# Editing a minibinder against a blue copper domain protein

The target is a blue (type 1) copper domain-containing protein from an unclassified Gemmatimonadota bacterium, possibly just one domain of it. The binder has 76 residues.

Target sequence: MPLHLKRFAPWFHGAGRTSVPPAAVAGVAADVRMAIYKFGTDSVTIAAGQAVRWINDDPVEHTVTFDGTEGGSPVLPHNGTFIHRFDKPGRYTYHCTPHPFMKGVVIVK

Starting binder: QTKRVKVRARRENGEYRFSARDLDTGRPYEPDDDLEASVDGDILVLVNDRAQSTTYYTPNGSDDNEEFFDITIPVR

Predicted starting complex, target first:
Amino acid sequence: MPLHLKRFAPWFHGAGRTSVPPAAVAGVAADVRMAIYKFGTDSVTIAAGQAVRWINDDPVEHTVTFDGTEGGSPVLPHNGTFIHRFDKPGRYTYHCTPHPFMKGVVIVK
Amino acid sequence: QTKRVKVRARRENGEYRFSARDLDTGRPYEPDDDLEASVDGDILVLVNDRAQSTTYYTPNGSDDNEEFFDITIPVR
Repeated sequence: MPLHLKRFAPWFHGAGRTSVPPAAVAGVAADVRMAIYKFGTDSVTIAAGQAVRWINDDPVEHTVTFDGTEGGSPVLPHNGTFIHRFDKPGRYTYHCTPHPFMKGVVIVK
Repeated sequence: QTKRVKVRARRENGEYRFSARDLDTGRPYEPDDDLEASVDGDILVLVNDRAQSTTYYTPNGSDDNEEFFDITIPVR
């Protein structure tokens, strides 16, 4: 089925089943903590097919907003998390929307 | 460049139906063909074919047979 076919009738998810293996979360190769209005590791390098997890340690809200075509996180409250998997090699810059001086990059090999 | 969107995932007859609205205007929003959504447990899984990426969102609100997700997607 073509992936571009827009259907608002999604896949069925039965109770207790998952379509994302727990190791997809093990595909998280880096944690980036947001603290003191900074991305704590503002440059991370991962392999294609791996993910980054962002964690907001600040009491204020932050976002992970990609500068390219990737989209981003919702507004993340204190302790909010966000996971994004990158399947294509490249350099992916991002920022916090309410705090645009907060910048980071994910390097995907 | 990005758009904030609220997604409603409603379970009907054992399947999920998705609808979306623009969080800034409150108007109904039609997702791009490049985006494919599914729910796994209480996680919204968004596959972005154009970016070749997958994003995982936790819920931000729920009712009896509905879960809500705030997402941020690119604008074409």

The site centres on the exposed edge of target strand F82–F86, which pairs with binder strand 5, and includes the target's T69–P74 loop and N-terminal residues around W11. All structures and binding effects here come from computational prediction, not laboratory tests. Each design is made from, and compared with, the current lead, initially the starting binder.

## Design 1: Q52A, Y56I, P74I

The Q52A, Y56I, P74I variant is predicted to be highly detrimental. In the lead, binder Q52 and Y56 pair through their backbones with target D87 and I83, and binder P74 rests on target T69. The variant has no reliable pose, so its contacts cannot be read.

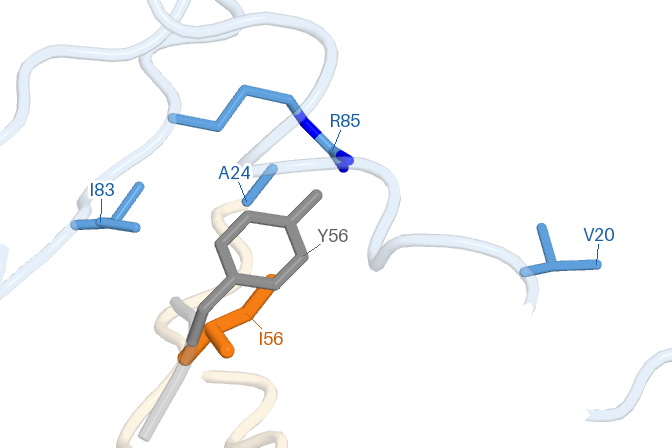
Y56I beside target V20, A24, I83 and R85, with the old side chain gray, the new one orange and the target blue. Dashes in these pictures mark polar contacts in a single prediction; the discussion ignores those that don't recur across predictions.

## Design 2: F18L, L35I

Against the current lead, F18L with L35I is predicted to bind more weakly. Binder position 18, in strand 2, moves from target P10 to W11, which binder I35 also reaches. Binder T72 loses its backbone hydrogen bond to target G72, perhaps outweighing the added hydrophobic contact.

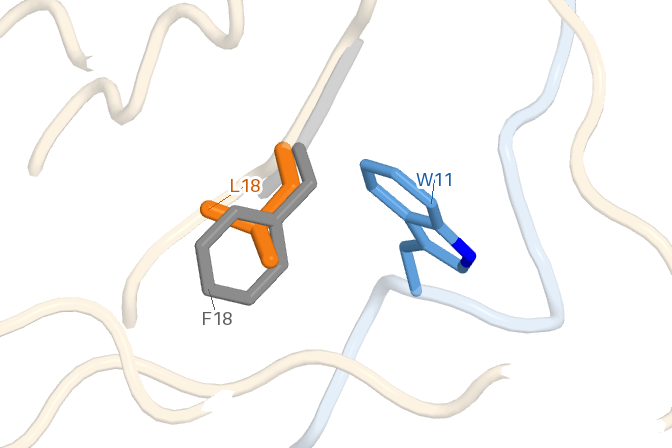
F18L with target W11.

## Design 3: T55S, E67P

Following T55S and E67P, the modelled complex is less stable. The pose shifts, though binder S55 keeps threonine's contact with target F82 and hydrogen bond to H84. Binder position 67 has no steady target contact, but proline removes a backbone NH and may disturb strand 7.

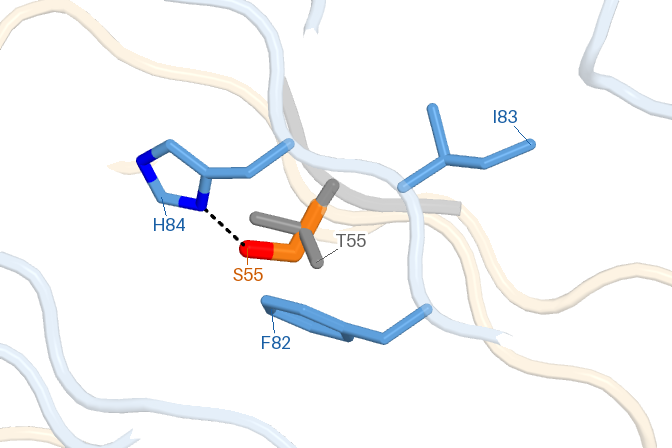
T55S with target F82, I83 and H84.

## Design 4: D32M, L35V

For D32M with L35V, the predicted outcome is a loss of affinity. Binder loop residue D32 only grazes target K6, and neither new side chain holds a contact. Binder T2 leaves target G71, but the contacts offer no clear explanation.

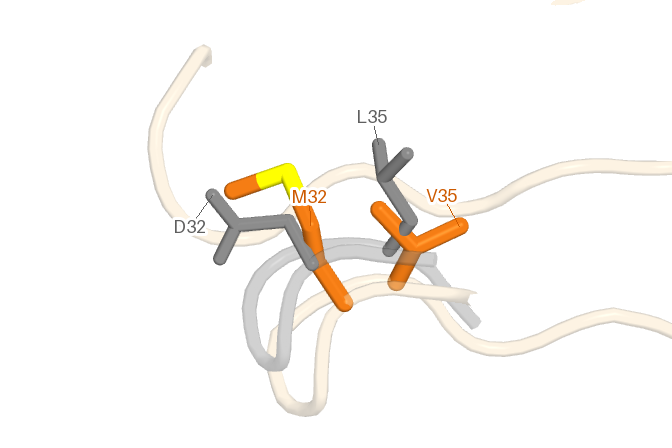
L35V and D32M, with no target residue close enough to draw.

## Design 5: E15A, E30Y

The computed verdict on E15A with E30Y is strongly unfavorable. In the lead, binder E15 in strand 2 brushes target P10, and loop residue E30 has no steady partner. These marginal contacts do not explain why the variant finds no dependable pose.

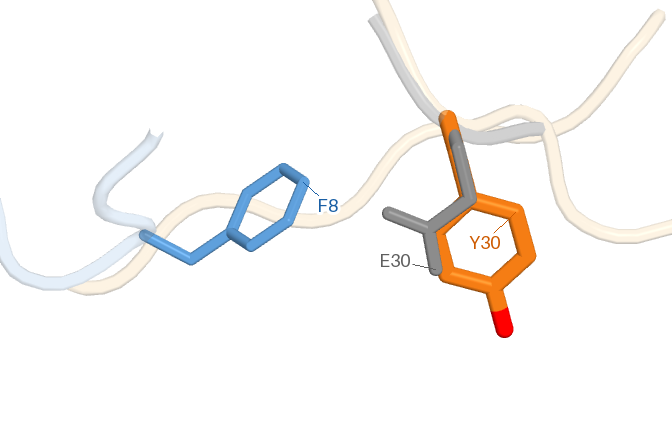
E30Y overlaid on the lead's pose, with target F8.

## Design 6: L35I, A37F, I73K

L35I, A37F and I73K give far weaker predicted binding than the current lead. Binder A37 and I73 lie at the fringes of target W11 and G71, while L35 has no steady contact. Added bulk in strand 3 or charge in strand 7 could be responsible, but the pose is too uncertain to tell.

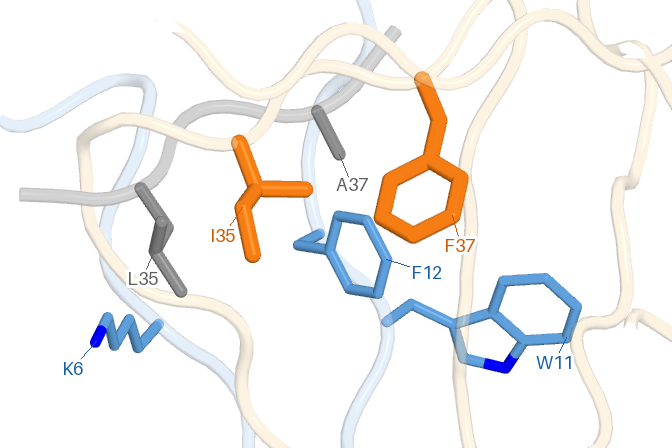
A37F and L35I with target K6, W11 and F12.

## Design 7: Y16W, S38F, Y56R

With Y16W, S38F and Y56R, the modelled complex is much less stable and its pose unresolved. Binder Y16 and S38 only skim target P10 and W11 in the lead. Arginine at binder 56 replaces a ring lying against target I83 and might be repelled by target R85.

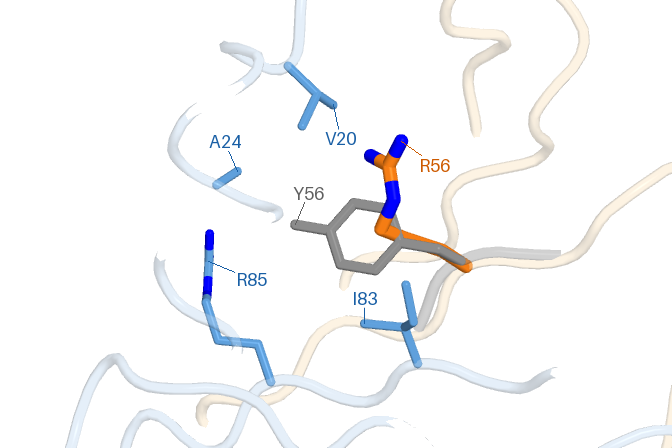
Y56R overlaid on the lead's pose, with target V20, A24, I83 and R85.

## Design 8: Y16L, E36W, T54D

Y16L, E36W and T54D bring a large predicted loss of affinity. In the lead, binder Y16 grazes target P10, E36 contacts target W11, and T54 holds target R85 through backbone and side chain. Aspartate might complement that arginine, but it forms strands poorly. No trustworthy pose emerges to settle the matter.

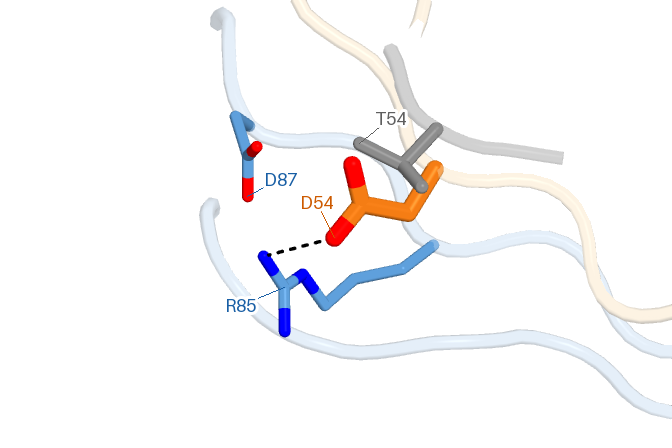
T54D with target R85 and D87.

## Design 9: D42N, Q52G, T55S

The D42N, Q52G, T55S variant is predicted to be highly beneficial and becomes the current lead. The pose shifts. Binder G52 gives up glutamine's contact with target K88 but keeps the backbone bond to D87. Binder S55 retains target F82 and H84, and loop position 42 stays off the interface.

Glycine may let the end of strand 5 settle better, though no edit is isolated. T55S also appears in design 3, so its result seems to depend on its companions.

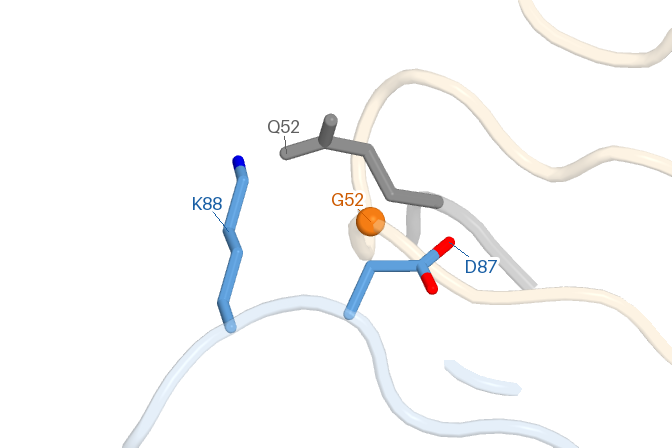
Q52G with target D87 and K88.

## Design 10: F18Q, S38D, R50W

Relative to the current lead, F18Q, S38D and R50W are predicted to weaken binding. In a shifted pose, binder Q18 meets target F8, where phenylalanine only brushed L5. Binder D38 grazes target W11, and W50 turns a glancing contact with target T69 into packing. As in design 2, binder T72 loses its backbone bond to target G72, a plausible cost.

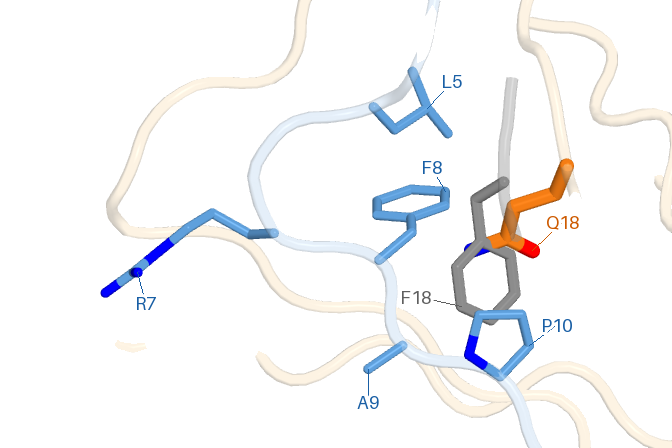
F18Q with target L5, R7, F8, A9 and P10.

## Design 11: N13D, D49R

After N13D and D49R, the modelled complex is more stable, making this the current lead. Both are binder loop positions: 13 has no steady contact, and 49 only brushes target K88 before and after. The gain may be indirect, since the pose shifts, binder A20 pairs with the backbone of target A9, and binder R8 and R21 reach target F8 and K6.

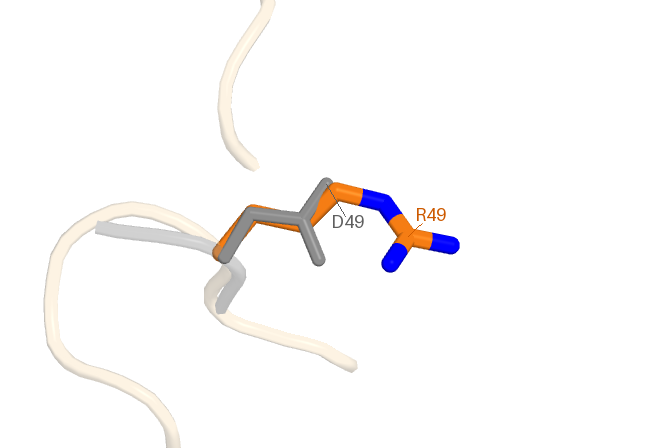
D49R, with no target residue close enough to draw.

## Design 12: F18S, P28F

The predicted result of F18S with P28F is reduced affinity. In this lead, binder F18 pairs with the backbone of target W11 and lies against W11 and G14, while binder P28 contacts target R7, F8 and A9. In the shifted pose, S18 contacts only target F12, F28 has no steady partner, and the bond to target A9 disappears. The binder's hold on the N-terminal segment appears to loosen.

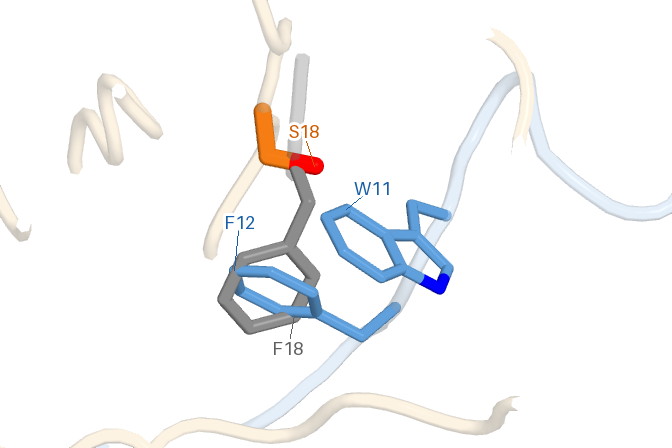
F18S with target W11 and F12.

## Design 13: D32P, I43T, E67P

D32P, I43T and E67P are computed to be severely detrimental. None of these binder positions contacts the target steadily, yet the pose moves and contacts with target F8 and G14 are lost. Two prolines and a more polar strand 4 residue may distort the binder itself.

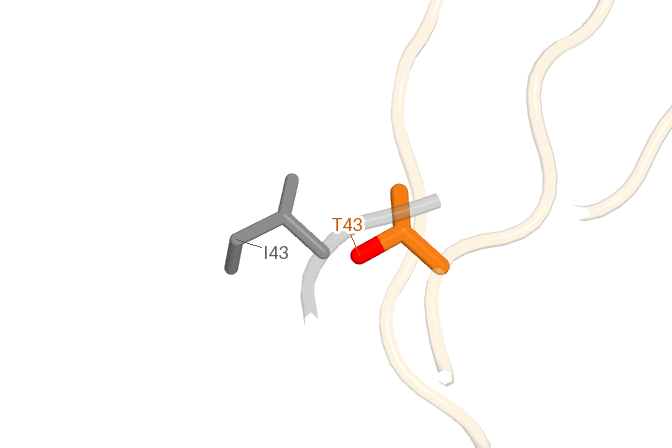
I43T, with no target residue close enough to draw.

## Design 14: V5L, E36T, A37P

V5L, E36T and A37P are predicted to bind more strongly than the current lead, and this design replaces it. Binder P37, in strand 3, keeps alanine's contact with target W11 and adds G14. Binder T36 drops a faint contact with target G14, L5 stays off the interface, and binder E15 gains target R17. Proline's compact ring may suit the tryptophan, though the three edits share the credit.

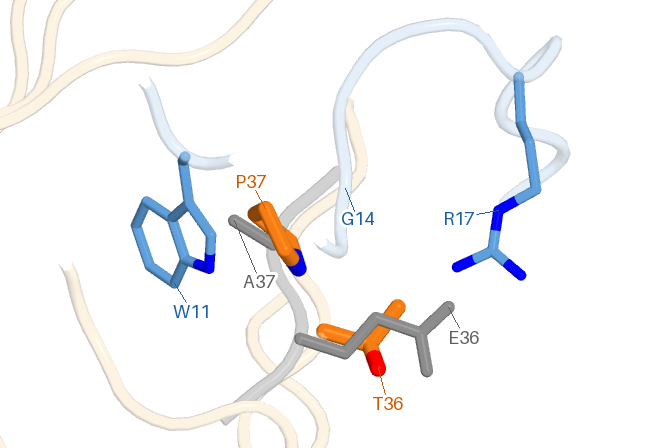
A37P and E36T with target W11, G14 and R17.

## Design 15: V7I, S53A, Y57F

Following V7I, S53A and Y57F, the complex is predicted to be less stable. Binder I7 keeps valine's contact with target W11. The other edits each remove a hydroxyl from strand 5: A53 loses the hydrogen bond to target H84, and F57 loses the one to the backbone of target G72. Both still pack, so the missing bonds are a likely cause.

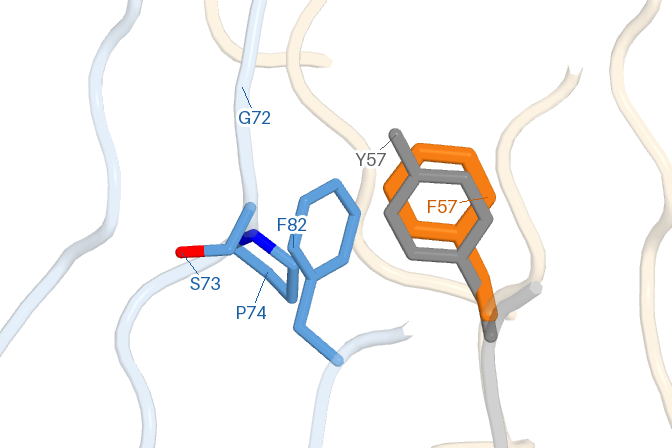
Y57F with target G72, S73, P74 and F82.

## Design 16: R8L, L46F, F68L

For R8L, L46F and F68L, the prediction is a steep fall in affinity. Binder L8 keeps target F8 and adds W11, but F46 loses W11, L68 loses F8, and binder F18 also stops packing against W11. These target aromatics seem to need a matching shape as well as hydrophobicity.

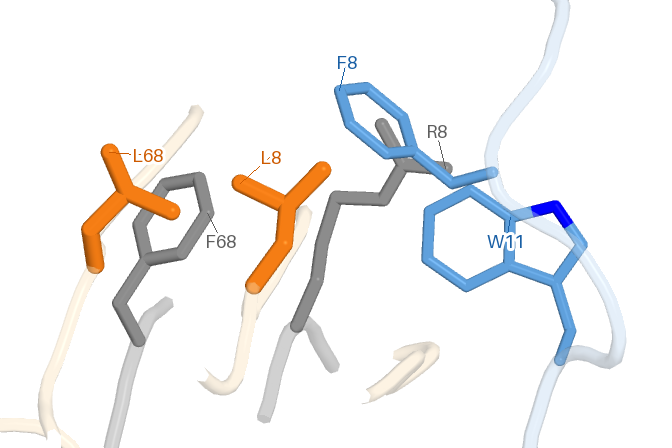
R8L and F68L with target F8 and W11.

## Design 17: S53D, Y56I, T72Q

The S53D, Y56I, T72Q variant is predicted to be very detrimental. Binder D53 still bonds to target H84 but sits near the like-charged target E70. Binder I56 packs against target V25 and I83, but loses the backbone pairing with I83 and the hydrogen bond to R85. Binder Q72 trades a bond to target S73 for one to T65. Repulsion and weakened strand pairing probably both contribute.

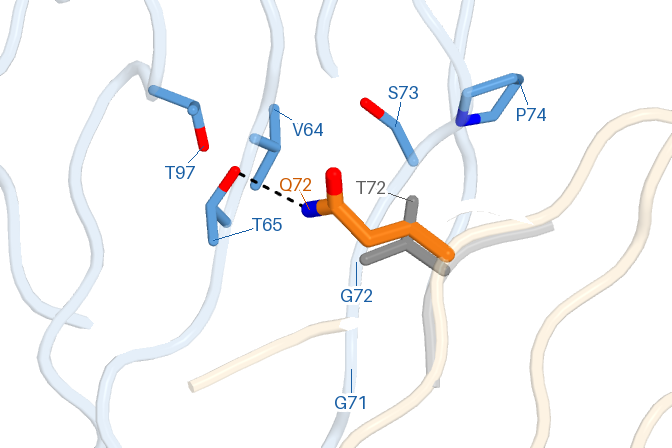
T72Q with target T65, G71, G72, S73 and P74.

## Design 18: R4Q, E15D

R4Q with E15D is about equivalent to the current lead in predicted binding, and the lead stays. Binder position 4 only grazes target V75 either way. Binder D15 keeps glutamate's contacts with target G16 and R17, suggesting that either acid suits that arginine.

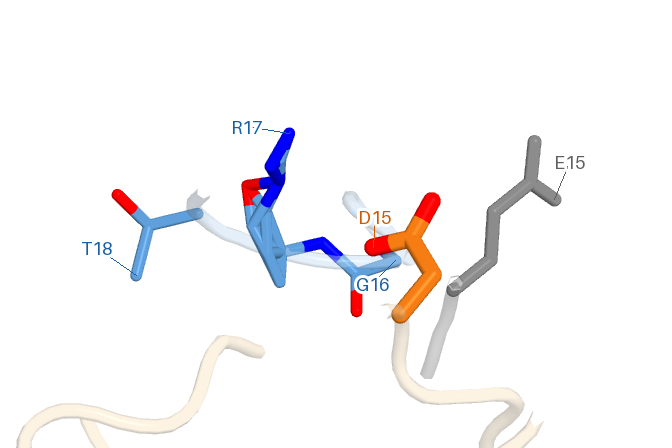
E15D with target G16, R17 and T18.

## The best design and what the predictions favor

Design 14 is the best overall, with a confidently modelled interface and far better predicted binding than the start. It carries V5L, N13D, E36T, A37P, D42N, D49R, Q52G and T55S.

Final binder: QTKRLKVRARREDGEYRFSARDLDTGRPYEPDDDLTPSVDGNILVLVNRRAGSTSYYTPNGSDDNEEFFDITIPVR

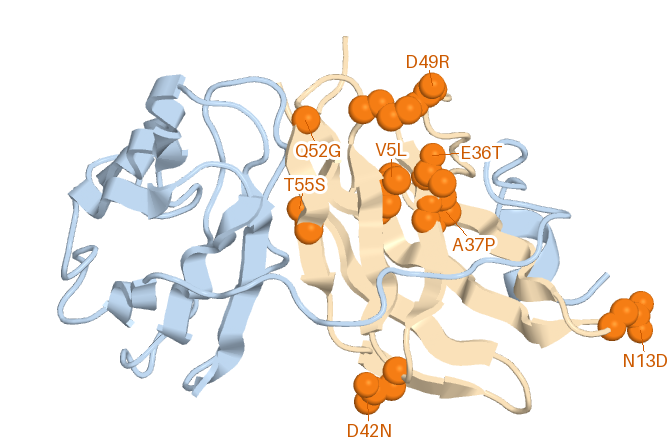
The final complex, with the target pale blue, the binder pale orange and side chains that differ from the start as orange spheres.

Every design combines edits, so preferences at single positions are inferences. The predictions favor binder strand 5 paired with target I83, R85 and D87. That strand does best with glycine at 52, small hydroxyl side chains at 53–55 for target H84 and R85, and tyrosines at 56 and 57, which both pack and hydrogen bond. Binder T72 adds a backbone bond to target G72.

Around target F8 and W11, the predictions favor a fitted, largely hydrophobic surface from binder F18, P28, P37, L46 and F68, with backbone bonds from binder F18 and A20. Either acid serves at binder 15, beside target R17.

The modelled results argue against an acid at binder 53 near target E70, removing the hydroxyls at 53 and 57, replacing F18 or Y56, and proline at 67. Extra packing is best avoided when it comes at the cost of a backbone hydrogen bond.